# Mutating an antibody Fv against ferrous iron transport protein A

The surface this antibody covered on ferrous iron transport protein A, from Pasteurellaceae, was a mixed one. It included a loop bearing phenylalanine and leucine, a histidine on the adjoining strand, and charged flanks.

Target sequence: MQPISLLELKKGQSAVINSILHNPEFGSLDSTVTRRLRDLGFCEKTAITVIAHGFLGSPLAVRLANGAQFSLRAQEAAKIQCCRG

Starting Fv: VH: DVQLQESGPSLVKPSQTLSLTCSVTGDSITIDHWSWIRKFPGNRLEYMGFVRDSGGAEYNPSLKSRISITRDTSKNQYYLDLNSVTTEDTATYYCANMRYGYWGQGTLVTVSA VL: DIVLTQSPATLSVTPGNSVSLSCRASQSIRTDLHWYQQKSHESPRLLIKYTSILQSGIPSRFSGSGSGTDFTLSINSVETEDFGMYFCQQSHSSPYTFGGGTKLEIK

This is the structural model for those sequences.
């Protein structure tokens, strides 16, 4: 099954995190952003649910399997690849 | 796939209310935000407003005194009402989901005596 | 209101060549800038969200860059299907204004 960006999940839809991709928009800070996301619990095989989103998708409010909720900007959410189902 | 379709009158008299319907298929309107945009003669686009997934609405301040955007979740439709129209409201009206870039085909509304 | 100024108004290009379209904002909008294509008798088609996020189904010859006030849509090796109008839109603050457009036409 081909993964999709977290930005493409619909409100109320759940998925499993597949990977966190490099985002050139962060430049040299990209590895720091990836580390911070992993420290917050955005890890492979973790379930994630979209709770809400802004006008064109940013900010994106999500809930992880442990119940923790976060607000992500589009550039952060675009790094998170998910498998539905 | 999500599809949007505008419907309503193509001709409205000045001072009347312009009322349009957007019918949405392929997804529930309760999961996203749904917009109205219009394109004037001369290719100028104007963002009019949207209804949120929760049912509240936000409007372009320039239209706030005349505009209402509402929805009917049982019909999976949302609506534009624009009061007190003038000939300057002549435009092609689009309903749109901005997050995924889904737009209706557009409907031309002419305001003319 | 945030004014988006697109330049040039018209850009003539021979297919196969590359082009860049400019969108300049009257104040910083961070990366909250989106690009649309509109061909005659069609609805706008979303190409890029948030400066650089290419939408599904859009060819990889399209890319976006910029931040703050200066933004660029780039088309690498223009194809005949790319001719039409291009609009930018900001979602930084309401109202979510559009630029005046750039017409891309065959040279």
């Amino acid at each position: 099954m081909q993964p999709i960006s977290l930005l493409e999940l619909k409100k109320g839809q759940s998925a499993v995190i597949n990977s966190i991709l490099h985002n050139p928009e962060f430049g040299s800070l990209d590895s720091t952003v990836t580390r911070r996301l992993r420290d917050l619990g955005f890890c492979e095989k973790t379930a994630i649910t979209v709770i809400a989103h802004g006008f064109l998708g940013s900010p994106l409010a999500v809930r992880l399997a442990n119940g923790a909720q976060f607000s992500l900007r589009a550039q952060e959410a675009a790094k998170i690849q998910c498998c539905r189902g | 796939d999500v599809q949007l379709q505008e419907s309503g009158p193509s001709l409205v008299k000045p001072s009347q209310t312009l009322s349009l319907t957007c019918s949405v298929t392929g997804d529930s309107i309760t999961i996203d935000h749904w917009s109205w945009i219009r394109k004037f003669p001369g290719n100028r686009l104007e963002y009019m407003g949207f209804v949120r997934d929760s049912g509240g609405a936000e409007y372009n301040p320039s239209l706030k005194s005349r505009i209402s955007i509402t929805r009917d979740t049982s019909k999976n439709q949302y609506y534009l009402d624009l009061n007190s129209v003038t000939t300057e409201d002549t435009a092609t009206y689009y309903c749109a989901n901005m997050r995924y870039g889904y737009w209706g085909q557009g409907t031309l509304v002419t305001v003319s005596a | 209101d945030i004014v988006l100024t697109q330049s040039p108004a018209t850009l003539s290009v021979t297919p196969g060549n590359s082009v860049s379209l400019s969108c300049r904002a009257s104040q910083s909008i961070r990366t909250d800038l989106h690009w649309y294509q509109q061909k005659s008798h069609e609805s706008p088609r979303l190409l890029i969200k948030y400066t650089s996020i290419l939408q599904s189904g859009i060819p990889s010859r399209f890319s976006g860059s910029g931040s703050g006030t200066d933004f660029t849509l780039s088309i690498n090796s223009v194809e005949t299907e790319d001719f039409g109008m291009y609009f930018c839109q900001q979602s930084h603050s309401s109202p979510y204004t559009f630029g005046g457009g750039t017409k891309l036409e065959i040279k």

Numbering runs sequentially along each chain. All structures and changes in binding here came from computation, and none was measured. Each candidate was built on the incumbent, the best design up to that point, and compared with it.

## Heavy-chain H33→Q/R99→A

Predicted affinity was far lower with this pair. Heavy-chain R99 had hydrogen-bonded to target H53 and the backbones of L7 and L9, while H33 had bonded to the target H53 backbone and rested against F55. Giving up both side chains at once may have cost too much, but no reliable pose emerged to show it.

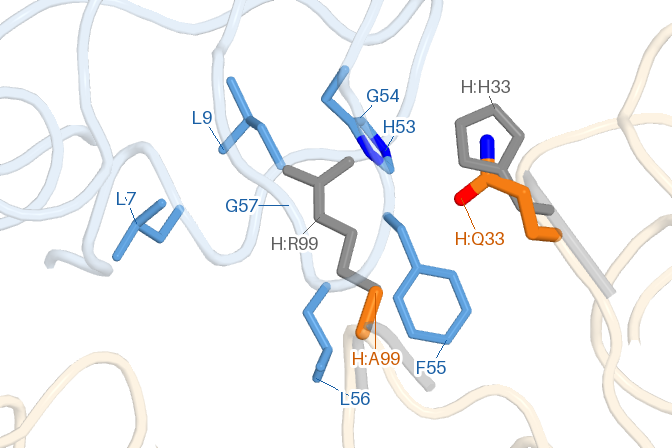
Heavy-chain H33→Q/R99→A near target L7, L9, H53 and F55, with old side chains gray, new ones orange and target residues blue. The close-ups each come from a single predicted structure, whose polar contacts are dashed; the discussion ignores those that don't recur across predictions.

## Heavy-chain D32→N and light-chain I53→T

These two mutations left predicted affinity much lower, and the complex could not be modelled with confidence. Heavy-chain D32 had hydrogen-bonded to target H53, and light-chain I53 had lain against target A74. Asparagine removed a charge and threonine reduced nonpolar surface, so either could have been responsible.

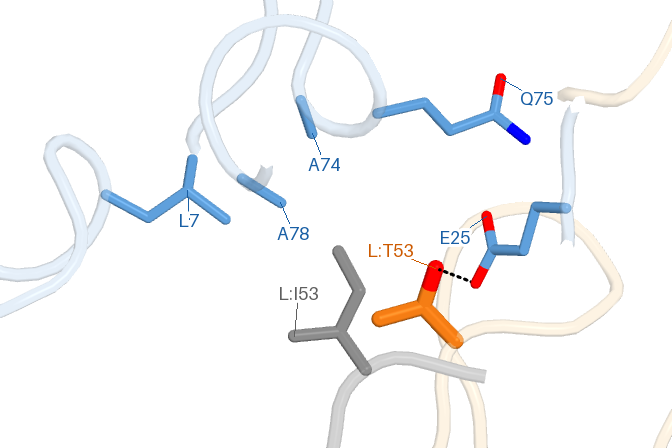
Light-chain I53→T beside target L7, A74, Q75 and A78.

## Heavy-chain D27→E/D32→Y and light-chain R30→L

The candidate had far lower predicted affinity. Leucine removed a like-charge pairing between light-chain R30 and target R73. However, glutamate lengthened the heavy-chain salt-bridge partner of target K10, and a bulky tyrosine replaced the aspartate bonded to target H53. Without a dependable pose, these effects could not be separated.

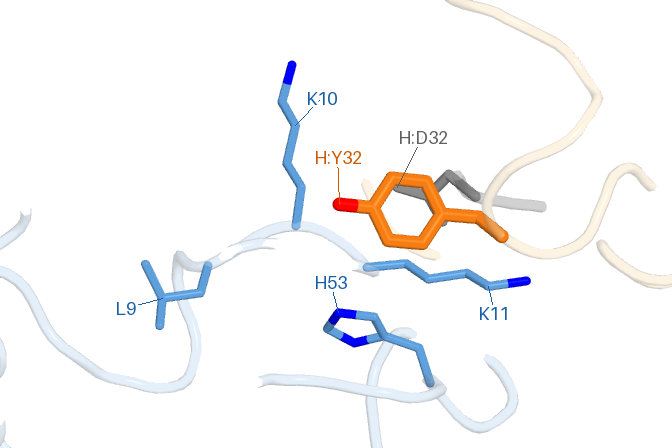
Heavy-chain D32→Y near target K10, K11 and H53.

## Heavy-chain S35→G/F50→W and light-chain S91→R

Here predicted affinity was sharply lower, and the binding geometry was uncertain. All three positions had bordered target F55, heavy-chain F50 closely and the serines only marginally. Tryptophan and arginine may have crowded that ring, and arginine also brought charge to a nonpolar spot.

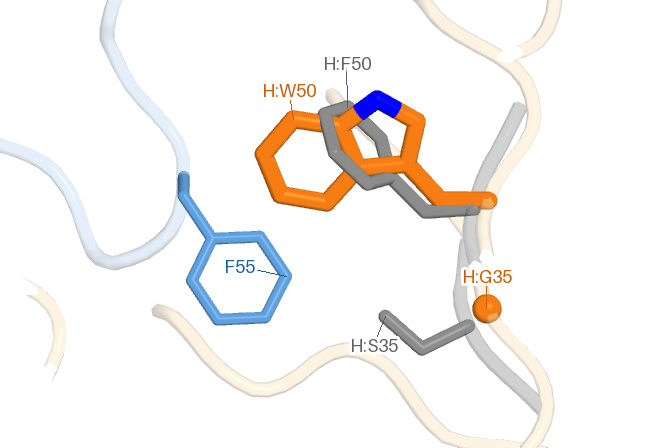
Heavy-chain S35→G/F50→W at target F55, with the variant laid onto the earlier design's pose.

## Heavy-chain I31→G/H33→Q

Predicted affinity was essentially unchanged, and the incumbent stayed. Glycine lost the contacts that I31 had made with target K10 and H53, and glutamine only grazed target H53 and F55. New contacts may have compensated: heavy-chain Y100 reached target K10, and light-chain K49 formed a salt bridge with target E8. Neither original side chain appeared indispensable.

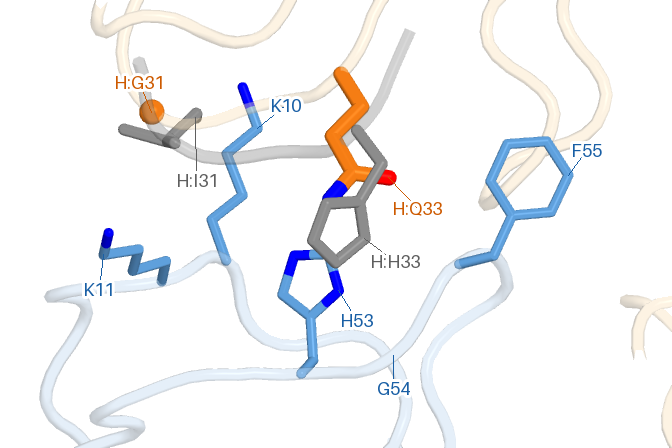
Heavy-chain I31→G/H33→Q near target K10, K11, H53 and F55.

## Heavy-chain F50→L/R99→Y and light-chain Y96→G

This combination gave far lower predicted affinity and no trustworthy complex. Heavy-chain F50 and light-chain Y96 had both leaned on target F55, so two of its aromatic neighbours vanished together. Tyrosine also put a rigid ring where the flexible arginine had reached target L7 and L9. Poorer packing was plausible at either site.

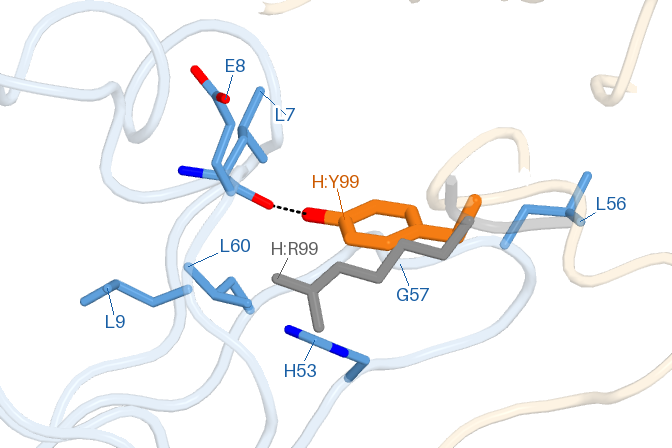
Heavy-chain R99→Y among target L7, L9, H53, L56 and G57.

## Heavy-chain D32→L/R99→H and light-chain Y50→M

For this candidate, predicted affinity was much lower, with the pose unresolved. Both heavy-chain residues had been hydrogen-bond partners of target H53. Light-chain Y50 had spanned target L56, S58 and A74 and bonded to the S58 backbone, a role that methionine, lacking a ring and hydroxyl, probably filled poorly.

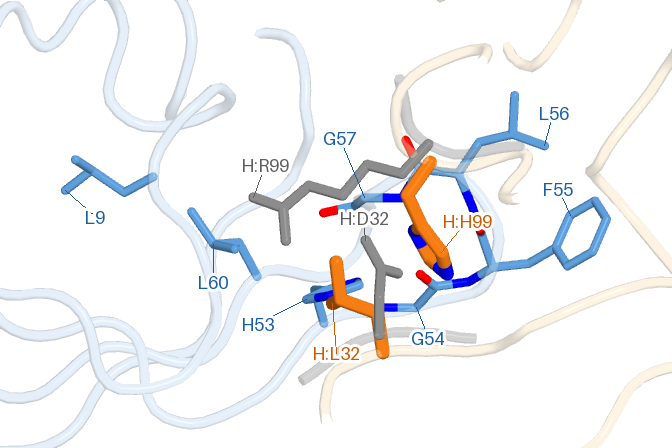
Heavy-chain D32→L/R99→H near target H53, F55 and L56, with the variant superposed on the earlier design's pose.

## Heavy-chain R99→A/Y100→F and light-chain H92→R

Predicted affinity was higher, making this candidate the incumbent. Alanine gave up the arginine's hydrogen bonds and kept contact with target L56. Phenylalanine lost the tyrosine's bond to the target E8 backbone but lay against both E8 and K10. Light-chain position 92 made no lasting contact before or after.

Burying polar groups costs them their water, so shedding some may have helped, although the contacts alone did not explain the gain. R99→A had also been in the first candidate, so its effect apparently depended on the accompanying mutations.

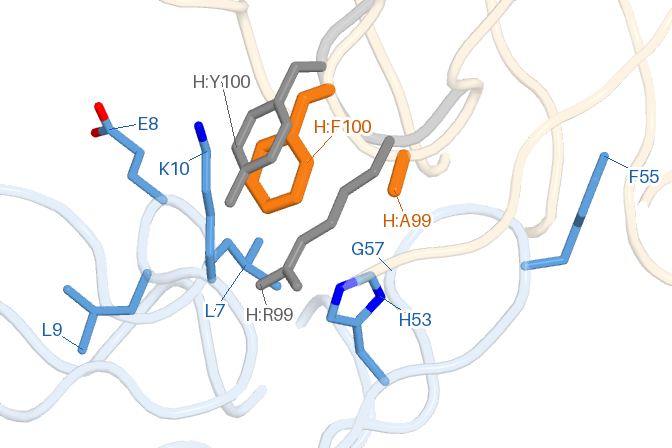
Heavy-chain R99→A/Y100→F beside target E8, K10, H53 and G57.

## Heavy-chain M98→D and light-chain T31→D

The two aspartates gave higher predicted affinity and were carried forward. Light-chain D31 traded the threonine's hydrogen bond to target Q75 for a salt bridge with R73, placing an acid in an otherwise positive neighbourhood. Heavy-chain D98 still touched target F55 and exchanged packing on L56 for a backbone-to-backbone hydrogen bond.

Contacts also shifted nearby. Light-chain L46 and K49 closed on target L56, while heavy-chain Y47 and F50 left target F55. Charge pairing and a reseated loop could both have contributed.

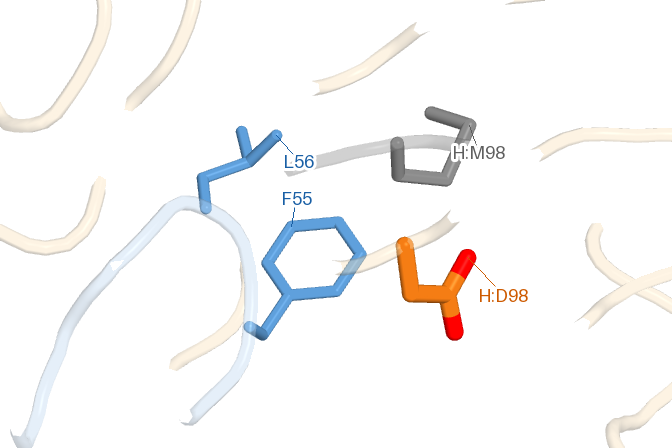
Heavy-chain M98→D next to target F55 and L56.

## Heavy-chain I31→D and light-chain K49→Y/I53→T

Far lower predicted affinity followed, with no credible pose. Heavy-chain I31 had been touching target K11, and light-chain K49 target L56. Light-chain I53 by now covered target L7, A74, Q75 and A78, a largely nonpolar patch that threonine would suit less well. I53→T had accompanied a large drop before, though it was never tested alone.

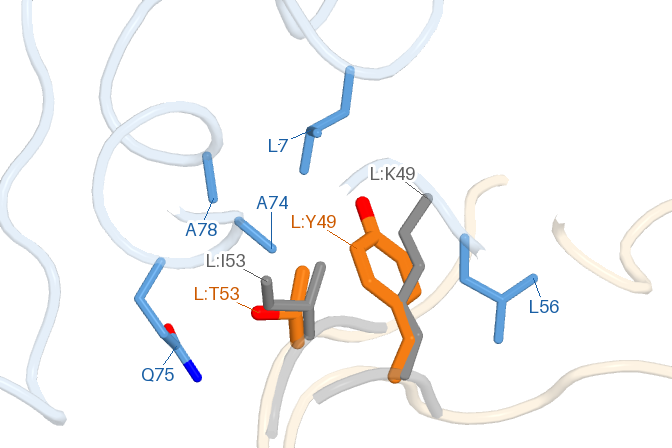
Light-chain K49→Y/I53→T near target L7, L56, A74 and A78, overlaid on the earlier design's pose.

## Heavy-chain I31→T/D98→N and light-chain Q55→H

Despite modest changes in size, predicted affinity was much lower and the binder could not be placed reliably. Heavy-chain I31 had met target K11, while light-chain Q55 had no regular partner. Asparagine could in principle have kept the backbone bond from heavy-chain D98 to target L56, so the contacts offered no clear explanation.

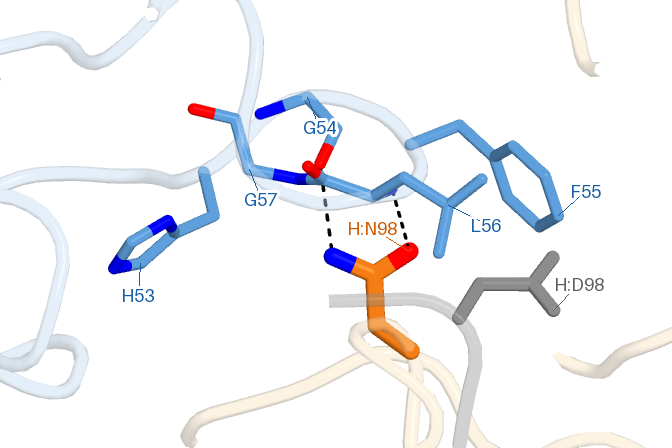
Heavy-chain D98→N alongside target H53, F55, L56 and G57.

## Heavy-chain I31→L/A99→K and light-chain S56→N

This set had lower predicted affinity. Heavy-chain K99 gained a hydrogen bond to the target L9 backbone, and light-chain N56 gained one to target E8. But position 99 lost its backbone bond to target G57, heavy-chain F100 left target H53, and heavy-chain L31 only brushed target K11. The long lysine may have disturbed a close fit that alanine allowed.

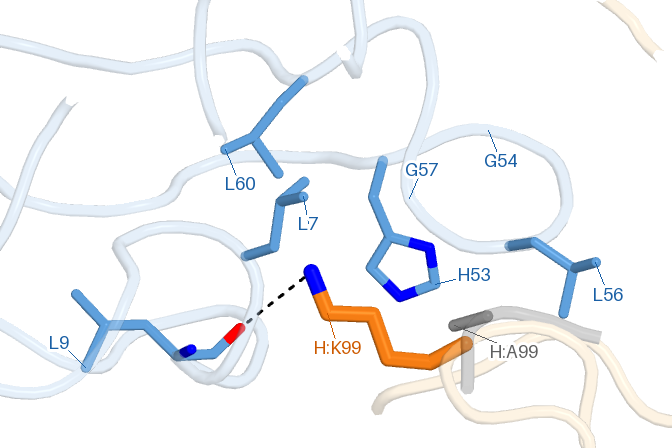
Heavy-chain A99→K among target L9, H53, L56 and G57.

## Heavy-chain I31→E/G101→S and light-chain Y96→N

Predicted affinity came out far lower, without a convincing pose. Glutamate might have paired with target K11, but asparagine removed a ring from beside target F55, and serine added a side chain where glycine had skimmed target L56. The loss of light-chain Y96 was a reasonable suspect, since the earlier candidate lacking it had also dropped steeply.

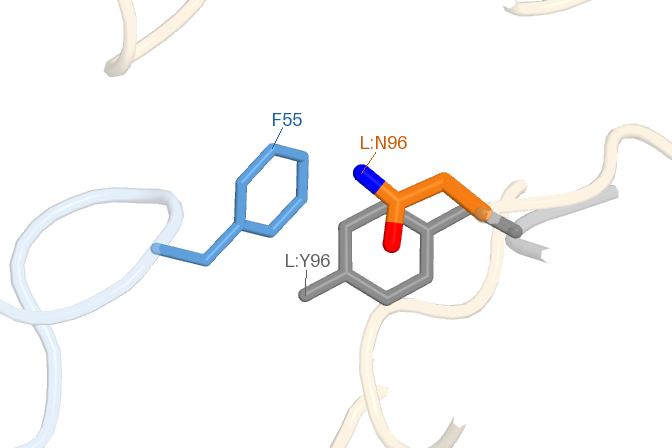
Light-chain Y96→N beside target F55.

## Heavy-chain D98→Y and light-chain S52→N/S56→Y

With these three larger residues, predicted affinity was much lower and the arrangement unclear. Heavy-chain D98 had sat against target F55 and L56. Light-chain S52 had touched target E25 and bonded to Q75, while S56 had grazed target E8. Crowding was one possible cause.

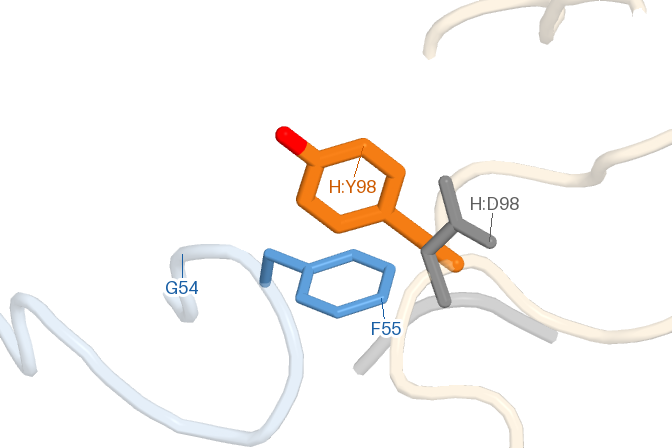
Heavy-chain D98→Y near target G54 and F55, with the variant placed on the earlier design's pose.

## Heavy-chain I31→S/R52→K and light-chain L54→R

The result was higher predicted affinity, and all three mutations were kept. Serine retained the isoleucine's contact with target K11, and a small polar group may have suited that charged edge. Neither of the other positions touched the target consistently before or after, so the source of the gain remained uncertain.

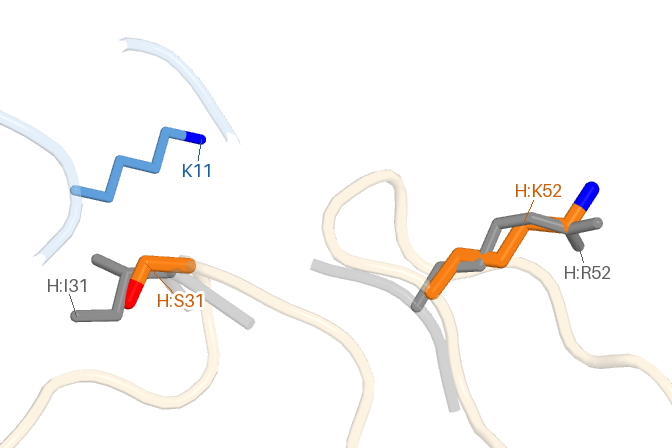
Heavy-chain I31→S/R52→K near target K11.

## The final design and what the target wanted

That last incumbent was the best overall, with far higher predicted affinity than the start and a confidently modelled interface. It carried heavy-chain I31→S/R52→K/M98→D/R99→A/Y100→F and light-chain T31→D/L54→R/H92→R.

Final Fv: VH: DVQLQESGPSLVKPSQTLSLTCSVTGDSITSDHWSWIRKFPGNRLEYMGFVKDSGGAEYNPSLKSRISITRDTSKNQYYLDLNSVTTEDTATYYCANDAFGYWGQGTLVTVSA VL: DIVLTQSPATLSVTPGNSVSLSCRASQSIRDDLHWYQQKSHESPRLLIKYTSIRQSGIPSRFSGSGSGTDFTLSINSVETEDFGMYFCQQSRSSPYTFGGGTKLEIK

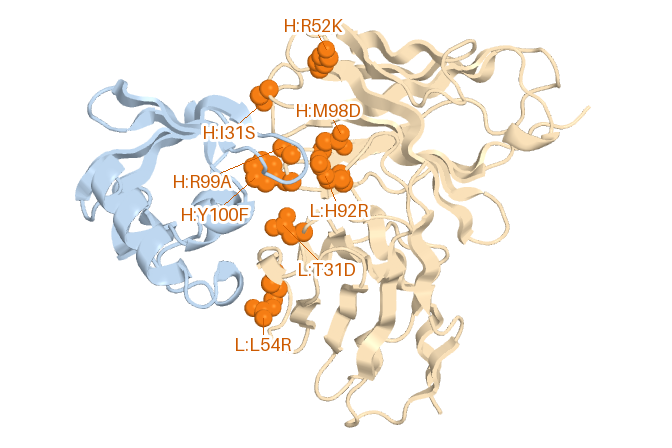
The whole final complex, with the target pale blue, the binder pale orange and side chains that differ from the start as orange spheres.

The predictions favored enclosing target F55 and L56, largely with light-chain residues. H34, Q89, S91 and Y96 surrounded the phenylalanine, while H34, L46, K49 and Y50 covered the leucine. Nonpolar light-chain I53 suited the patch around target L7, A74 and A78.

In the heavy chain, they favored compact D98 and A99, whose backbones bonded to target L56 and G57, followed by aromatic F100 against target E8, K10 and H53. At the rim, acids matched the target's positive charges, with light-chain D31 at R73 and heavy-chain D53 at K11. Small polar light-chain S52 bonded to target E25 and Q75.

The predictions argued against losing the light-chain rings at 50 and 96, putting threonine at light-chain 53, replacing heavy-chain D32 or D98, and adding bulk around target F55 or back at heavy-chain 99. Every candidate combined mutations, so these preferences remained inferences about individual positions.